User: How does a small helical protein grip a surface where exposed hydrophobic side chains lie among charges and backbone polar groups? The target is a glutaredoxin domain-containing protein from Bdelloidea.

Target sequence: MSGSTKNFVNNKVSARRIMVFGKSKDPDSHQVKQILEQYLLPKDSYEWIDIETRQDCKQMENYFRTLCFTDRRQTPYIFIDQLYFGSLFELNLSHKDGSLKNVLLK

Starting binder: SEERRRDLLEMREYLRGQREAVLGSLAADSEDDADAAYRAYKRRRLRRIEARLARVEEELRRV

Advisor: It has to cover the oily parts while giving partners to any polar groups it buries. This binder approaches with two helices. All structures and outcomes here are computed predictions, with no binding measurements behind them. Edited residues belong to the binder, and the partners they touch belong to the target.

User: The first round is p.Tyr38Leu. In helix 2, Tyr38 hydrogen-bonds to the Thr66 backbone and rests against Thr66 and Phe69.

Advisor: Predicted binding is greatly reduced. Leucine only grazes Thr66, Leu67 and Phe69, although binder Arg45 now reaches Phe69. The tyrosine's reach and hydroxyl are probably both missed.

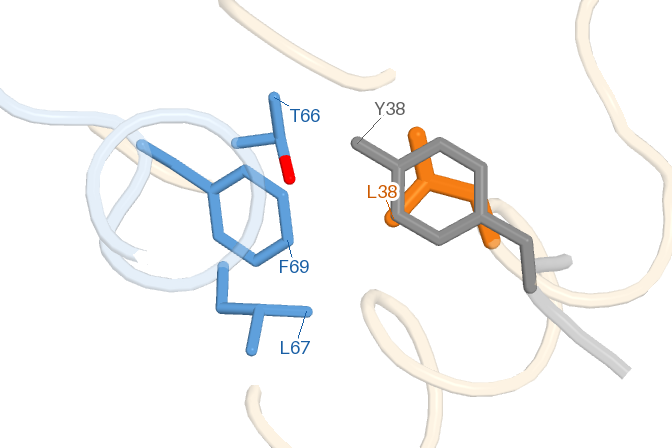
The p.Tyr38Leu edit beside target Thr66, Leu67 and Phe69, with the old side chain gray, the new one orange and target residues blue. Dashes in these pictures mark polar contacts in a single prediction; the description keeps to bonds found in a majority of the models.

User: What about p.Gln18Phe in helix 1? Gln18 just brushes Cys68, Phe69, Thr70 and Tyr84.

Advisor: This is expected to reduce affinity sharply. No reliable binding arrangement emerges, so the cause is uncertain, but a rigid ring may crowd this spot.

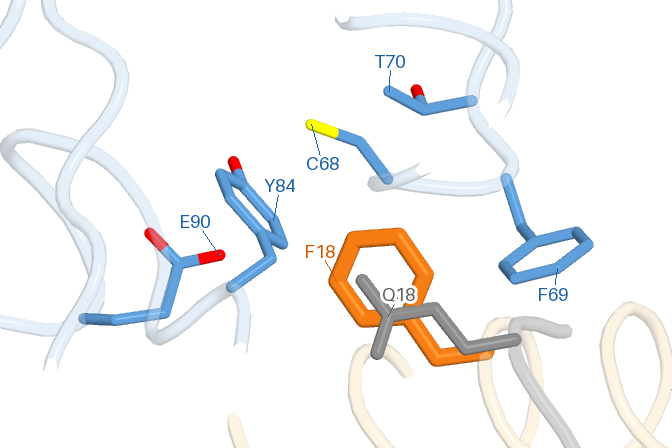
The p.Gln18Phe edit with target Cys68, Phe69, Thr70, Tyr84 and Glu90.

User: And p.Tyr14Phe with p.Ala21Phe, both in helix 1? Tyr14 lies against Arg72 and Glu90, hydrogen-bonding to the latter, while Ala21 touches Phe69.

Advisor: The pair is predicted to be very damaging. Phe14 keeps both neighbors and adds Tyr84, Phe85 and Gly86, but cannot make the hydrogen bond. Phe21 still meets Phe69. Binder Gln18 settles against Tyr84, whose backbone loses its bond from binder Tyr41. Lost polar pairing may outweigh the added packing, though either edit could be responsible.

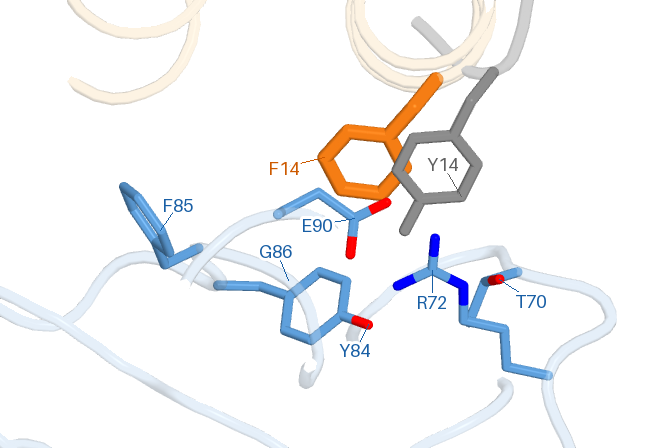
The p.Tyr14Phe edit with target Arg72, Tyr84, Phe85, Gly86 and Glu90.

User: Next are p.Tyr41Ile and p.Arg52Asn in helix 2. Tyr41 bonds to the Leu67 and Tyr84 backbones and contacts Leu67 and Leu83. Arg52 lies along Phe85 and bonds to its backbone.

Advisor: Predicted binding falls steeply, and the binder cannot be placed with confidence. Both replacements may be too short to reach those backbone groups.

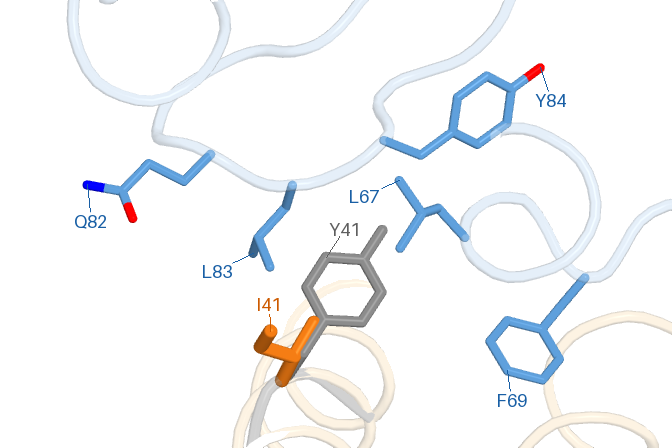
The p.Tyr41Ile edit, overlaid on the parent's pose, near target Leu67, Leu83 and Tyr84.

User: How do p.Met11Val and p.Tyr38Arg fare? Met11, in helix 1, nestles against Phe89, Glu90 and Leu93; Tyr38 holds Thr66 and Phe69.

Advisor: A large loss of affinity is expected, with no dependable model of the complex. Valine is shorter and less suited to helices, and arginine swaps a ring for a charge. Either could matter.

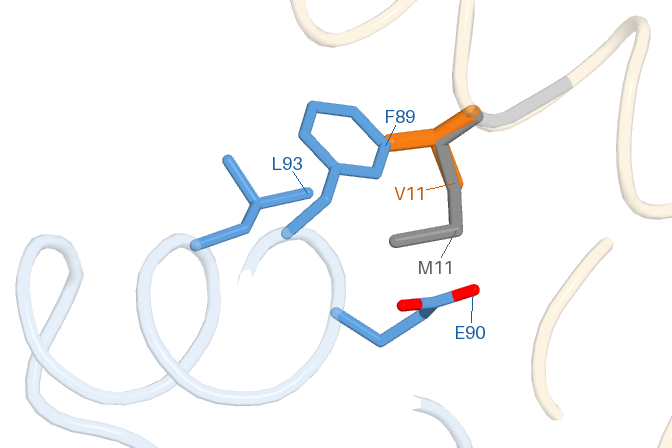
The p.Met11Val edit, overlaid on the parent's pose, near target Phe89, Glu90 and Leu93.

User: Consider p.Gln18Asn with p.Arg52Ser. Gln18 skims the region around Phe69, and Arg52 holds Phe85.

Advisor: Together they are predicted to be severely damaging, leaving the binder's placement unresolved. Both side chains shrink, so lost reach is plausible, but their effects cannot be separated.

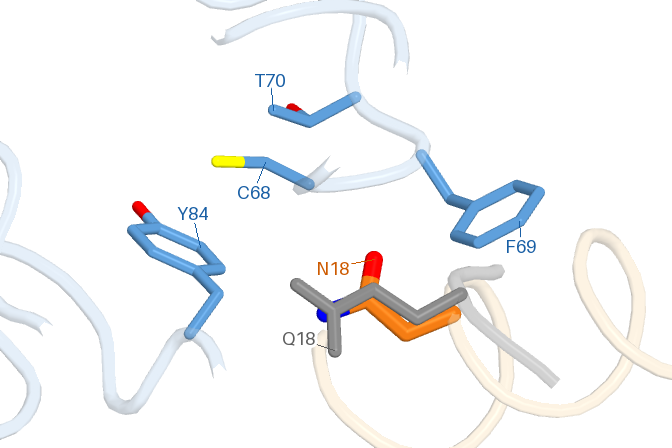
The p.Gln18Asn edit with target Cys68, Phe69, Thr70 and Tyr84.

User: What of p.Ala21Val with p.Arg52Lys? The old residues touch Phe69 and Phe85, respectively.

Advisor: Predicted binding is much reduced, again without a trustworthy pose. Lysine retains the charge but lacks arginine's flat hydrogen-bonding group, while valine branches close to the helix backbone. Neither is tested alone.

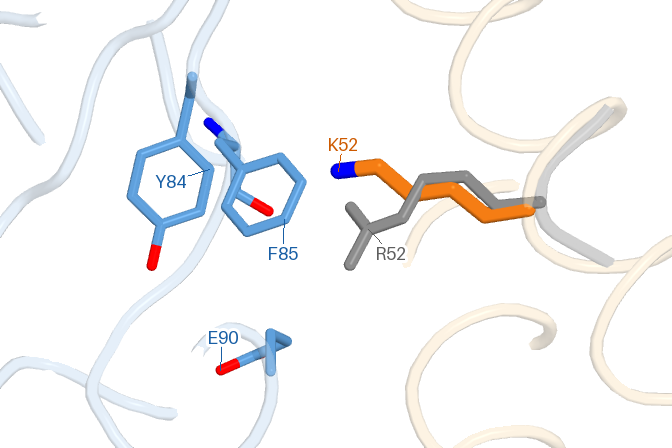
The p.Arg52Lys edit, overlaid on the parent's pose, near target Tyr84, Phe85 and Glu90.

User: And p.Gln18Lys, replacing that light touch on Cys68, Phe69, Thr70 and Tyr84?

Advisor: It is expected to reduce affinity. Lysine bonds to the Cys68 and Phe69 backbones, but binder Arg45 loses its packing on Leu83. The new bonds may not repay the cost of partly burying a charge.

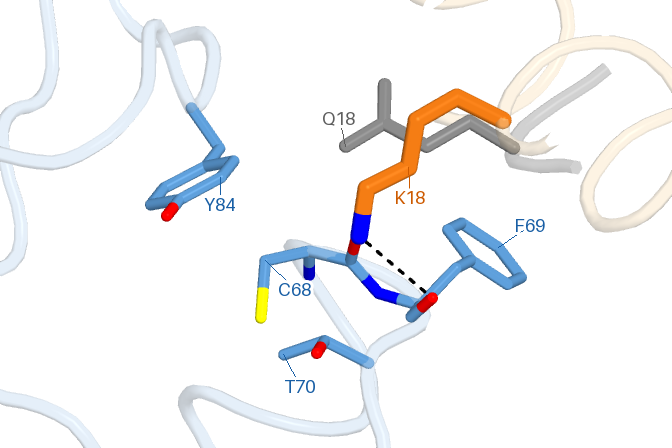
The p.Gln18Lys edit with target Cys68, Phe69, Thr70 and Tyr84.

User: Then p.Val22Phe? Val22, in helix 1, sits against Phe69.

Advisor: The edit is predicted to be highly damaging, and no convincing complex forms. With several binder residues already surrounding Phe69, there may be no room for another ring.

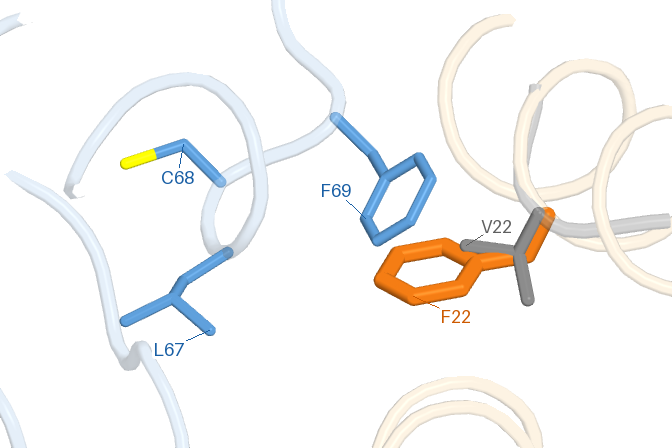
The p.Val22Phe edit, overlaid on the parent's pose, near target Leu67, Cys68 and Phe69.

User: Suppose p.Asp7Tyr accompanies p.Gln18Phe. Asp7, in helix 1, forms a salt bridge with Lys96, while Gln18 lightly touches the Phe69 region.

Advisor: Expected affinity drops heavily, and the pose is uncertain. Since p.Gln18Phe does this alone, the round says little about position 7.

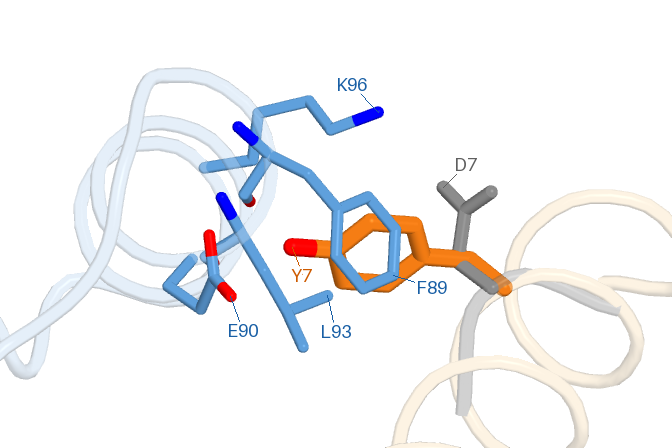
The p.Asp7Tyr edit, overlaid on the parent's pose, near target Phe89, Leu93 and Lys96.

User: What about p.Ala21Ser with p.Tyr38Leu? Both old residues contact Phe69, and Tyr38 also bonds to Thr66.

Advisor: Predicted binding is greatly reduced. Serine bonds to the Phe69 backbone, leucine hardly reaches Thr66 and Leu67, and binder Arg45 trades Leu83 for Phe69. The serine apparently cannot make up for losing Tyr38.

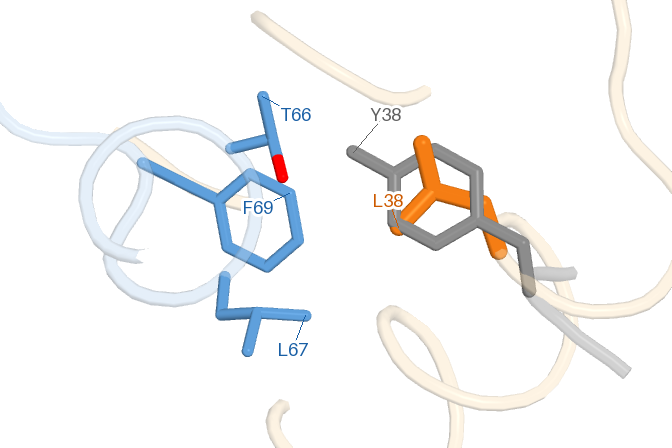
The p.Tyr38Leu edit with target Thr66, Leu67 and Phe69.

User: Now p.Asp7Ala, at the residue paired with Lys96?

Advisor: This is expected to enhance affinity, and it enters the parent sequence. Alanine rests against Lys96 and Asp97. Binder Arg4 and Leu8 also reach Asp97, with Arg4 bonding to its backbone. Removing a negative charge near Asp97 may let the helix approach, and an exposed salt bridge is often worth little.

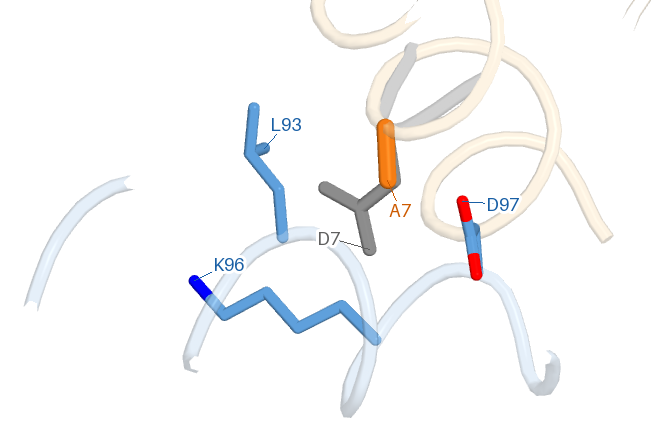
The p.Asp7Ala edit near target Leu93, Lys96 and Asp97, with the old binder overlaid on the new pose.

User: On that parent, what do p.Met11Trp and p.Ser25Phe do? Met11 now touches Leu93 and Ser94; Ser25, also in helix 1, touches Phe69.

Advisor: They are predicted to be very damaging, with no credible pose. Either large ring might prop the helix away from the target.

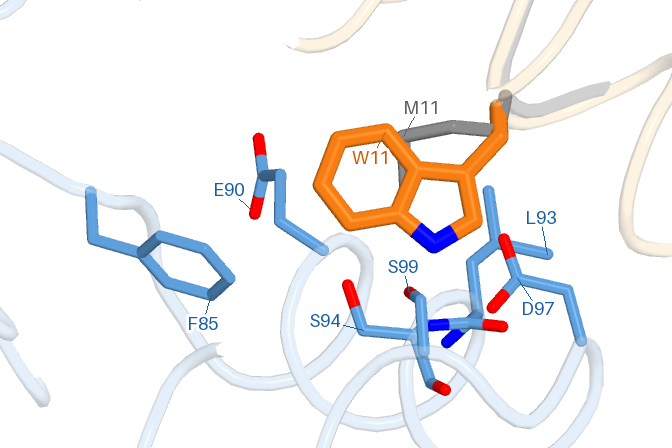
The p.Met11Trp edit, overlaid on the parent's pose, near target Glu90, Leu93 and Ser94.

User: And p.Tyr14Phe by itself? Here Tyr14 lies against Phe89 and Glu90 and hydrogen-bonds to Glu90.

Advisor: Predicted binding is reduced. Phenylalanine keeps only the packing on Glu90, which binder Met11 now touches too. Only the hydroxyl is removed, suggesting that it suits these polar surroundings.

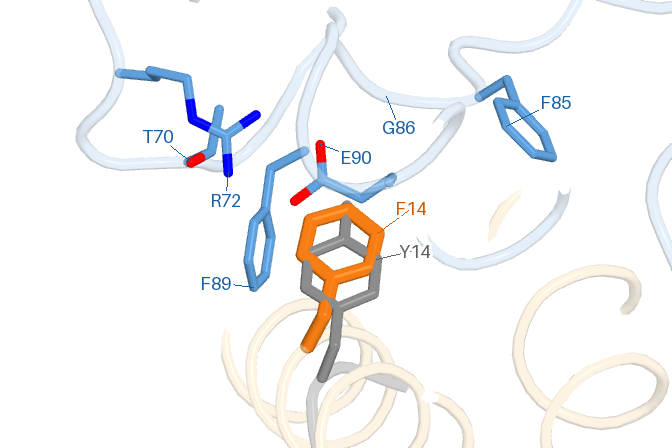
The p.Tyr14Phe edit with target Arg72, Phe89 and Glu90.

User: Next come p.Ala21Asp and p.Arg44Leu. Ala21 now only grazes Phe69. Arg44, in helix 2, bonds to the Asp81 backbone and leans on Leu83.

Advisor: This pair is expected to reduce affinity greatly. Aspartate meets Phe69, and leucine keeps Leu83 but loses the bond. That loss, or a carboxylate against an aromatic ring, could explain it.

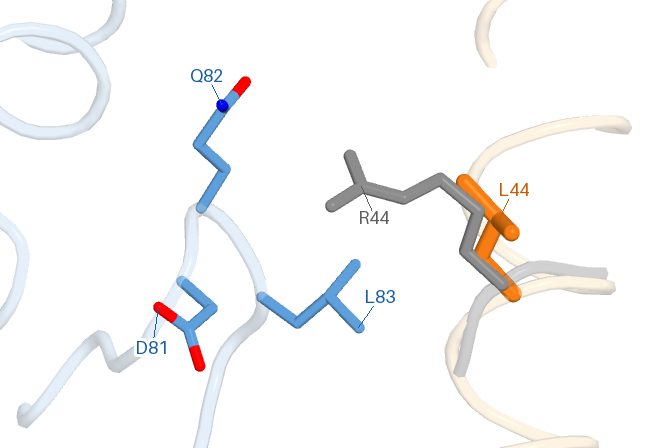
The p.Arg44Leu edit with target Asp81, Gln82 and Leu83.

User: What about p.Glu59Ala? Glu59, in helix 2, has no stable contact with the target.

Advisor: It is predicted to be damaging. Alanine makes no lasting contact either, so the interface offers no explanation.

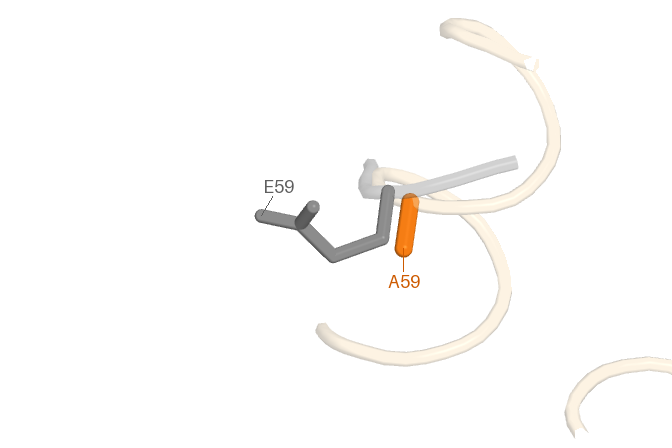
The p.Glu59Ala edit, with no target residue close enough to draw.

User: And p.Glu3Ser with p.Arg48Glu? Glu3, in helix 1, has no regular partner. Arg48, in helix 2, bonds to the Ile80, Leu83 and Tyr84 backbones and rests on Leu83.

Advisor: Predicted binding is reduced. Ser3 remains unengaged, and Glu48 keeps only the packing. Binder Ala21 closes on Phe69 and binder Arg45 trades Leu83 packing for a Tyr84 backbone bond, while binder Met11 and Arg52 release Ser94. Glutamate cannot donate hydrogen bonds to carbonyls, making it the likelier cause, though it is not isolated.

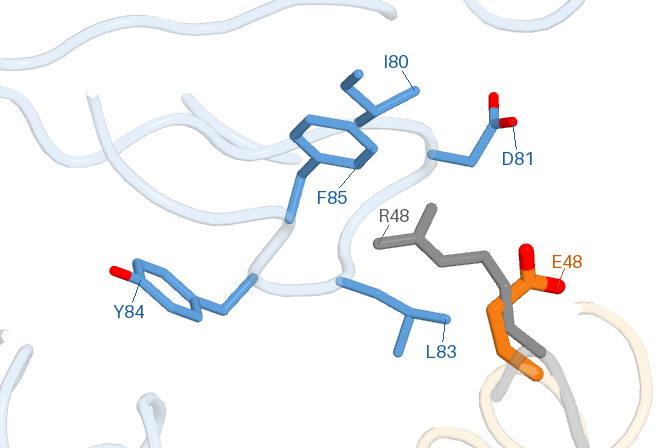
The p.Arg48Glu edit with target Ile80, Leu83 and Tyr84.

User: How about p.Ala7Glu? Ala7 sits against Lys96 and Asp97.

Advisor: Affinity is expected to fall. The Lys96 salt bridge returns, but binder Leu8 loses Asp97. Both acidic residues trail alanine here, consistent with repulsion from Asp97 or a preference for a small side chain.

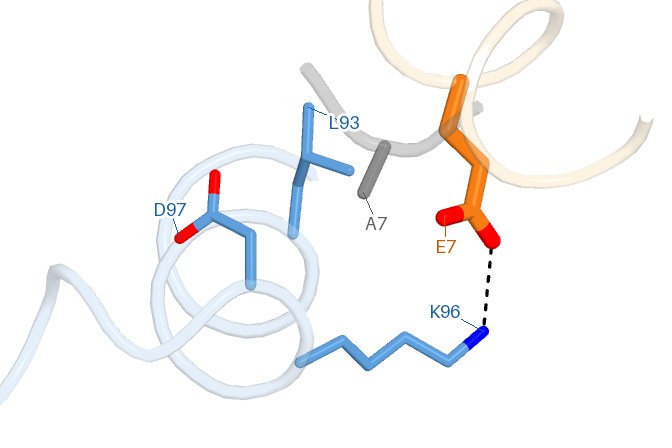
The p.Ala7Glu edit with target Leu93, Lys96 and Asp97.

User: Take p.Arg4Tyr with p.Arg45Phe. Arg4, in helix 1, touches Asp97 and bonds to its backbone. Arg45, in helix 2, bonds to the Leu67 and Cys68 backbones and contacts Leu83 and Tyr84.

Advisor: The combination is predicted to be advantageous, and both edits join the parent sequence. Tyr4 covers Leu93 and Asp97, while Phe45 fits among Phe69, Leu83 and Tyr84. Binder Met11 regains Phe89 and Glu90, and binder Tyr14 reaches Thr70. The arginines' bonds disappear, binder Ala7 leaves Lys96 and Asp97, and binder Leu8 leaves Asp97. Better hydrophobic burial probably outweighs these losses, but neither edit can be credited alone.

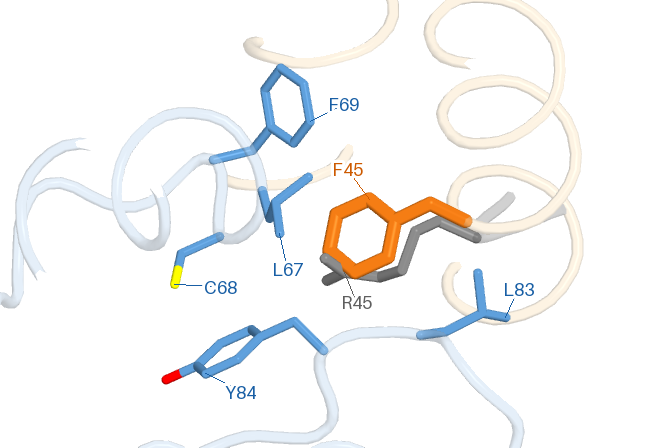
The p.Arg45Phe edit with target Leu67, Cys68, Phe69, Leu83 and Tyr84.

User: Which design comes out best?

Advisor: The one carrying p.Arg4Tyr, p.Asp7Ala and p.Arg45Phe. Its interface is confidently modelled, and predicted binding is greatly improved over the start.

Final binder: SEEYRRALLEMREYLRGQREAVLGSLAADSEDDADAAYRAYKRRFLRRIEARLARVEEELRRV

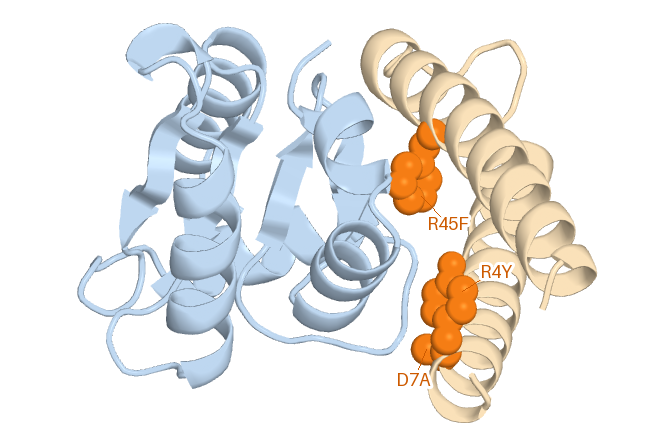
The final complex, with the target pale blue, the binder pale orange and side chains that differ from the start as orange spheres.

User: What does this target want from a binder?

Advisor: The predictions favor covering two hydrophobic patches while pairing with nearby backbone groups. Around target Phe69, Leu83 and Tyr84, the best binder uses aromatic Tyr38, Tyr41 and Phe45, with the tyrosines also hydrogen-bonding to backbone. Compact binder residues Ala21, Val22 and Ser25 border Phe69, and neutral Gln18 bonds to the Cys68 backbone.

At target Phe89 and Leu93, it places Tyr4, small Ala7, Leu8 and flexible Met11. Alongside, binder Tyr14 is favored over phenylalanine, and binder Glu10 pairs with Arg72. Binder Arg44, Arg48 and Arg52 supply long hydrogen-bond donors to the target backbone between Ile80 and Phe85, although their importance is inferred from paired edits.

In the binder, the predictions disfavor acidic residues at position 7, phenylalanine or lysine at 18, phenylalanine at 22, leucine at 38 and, for unclear reasons, alanine at 59. A new hydrogen bond or salt bridge is not enough to improve predicted affinity if the surrounding fit suffers.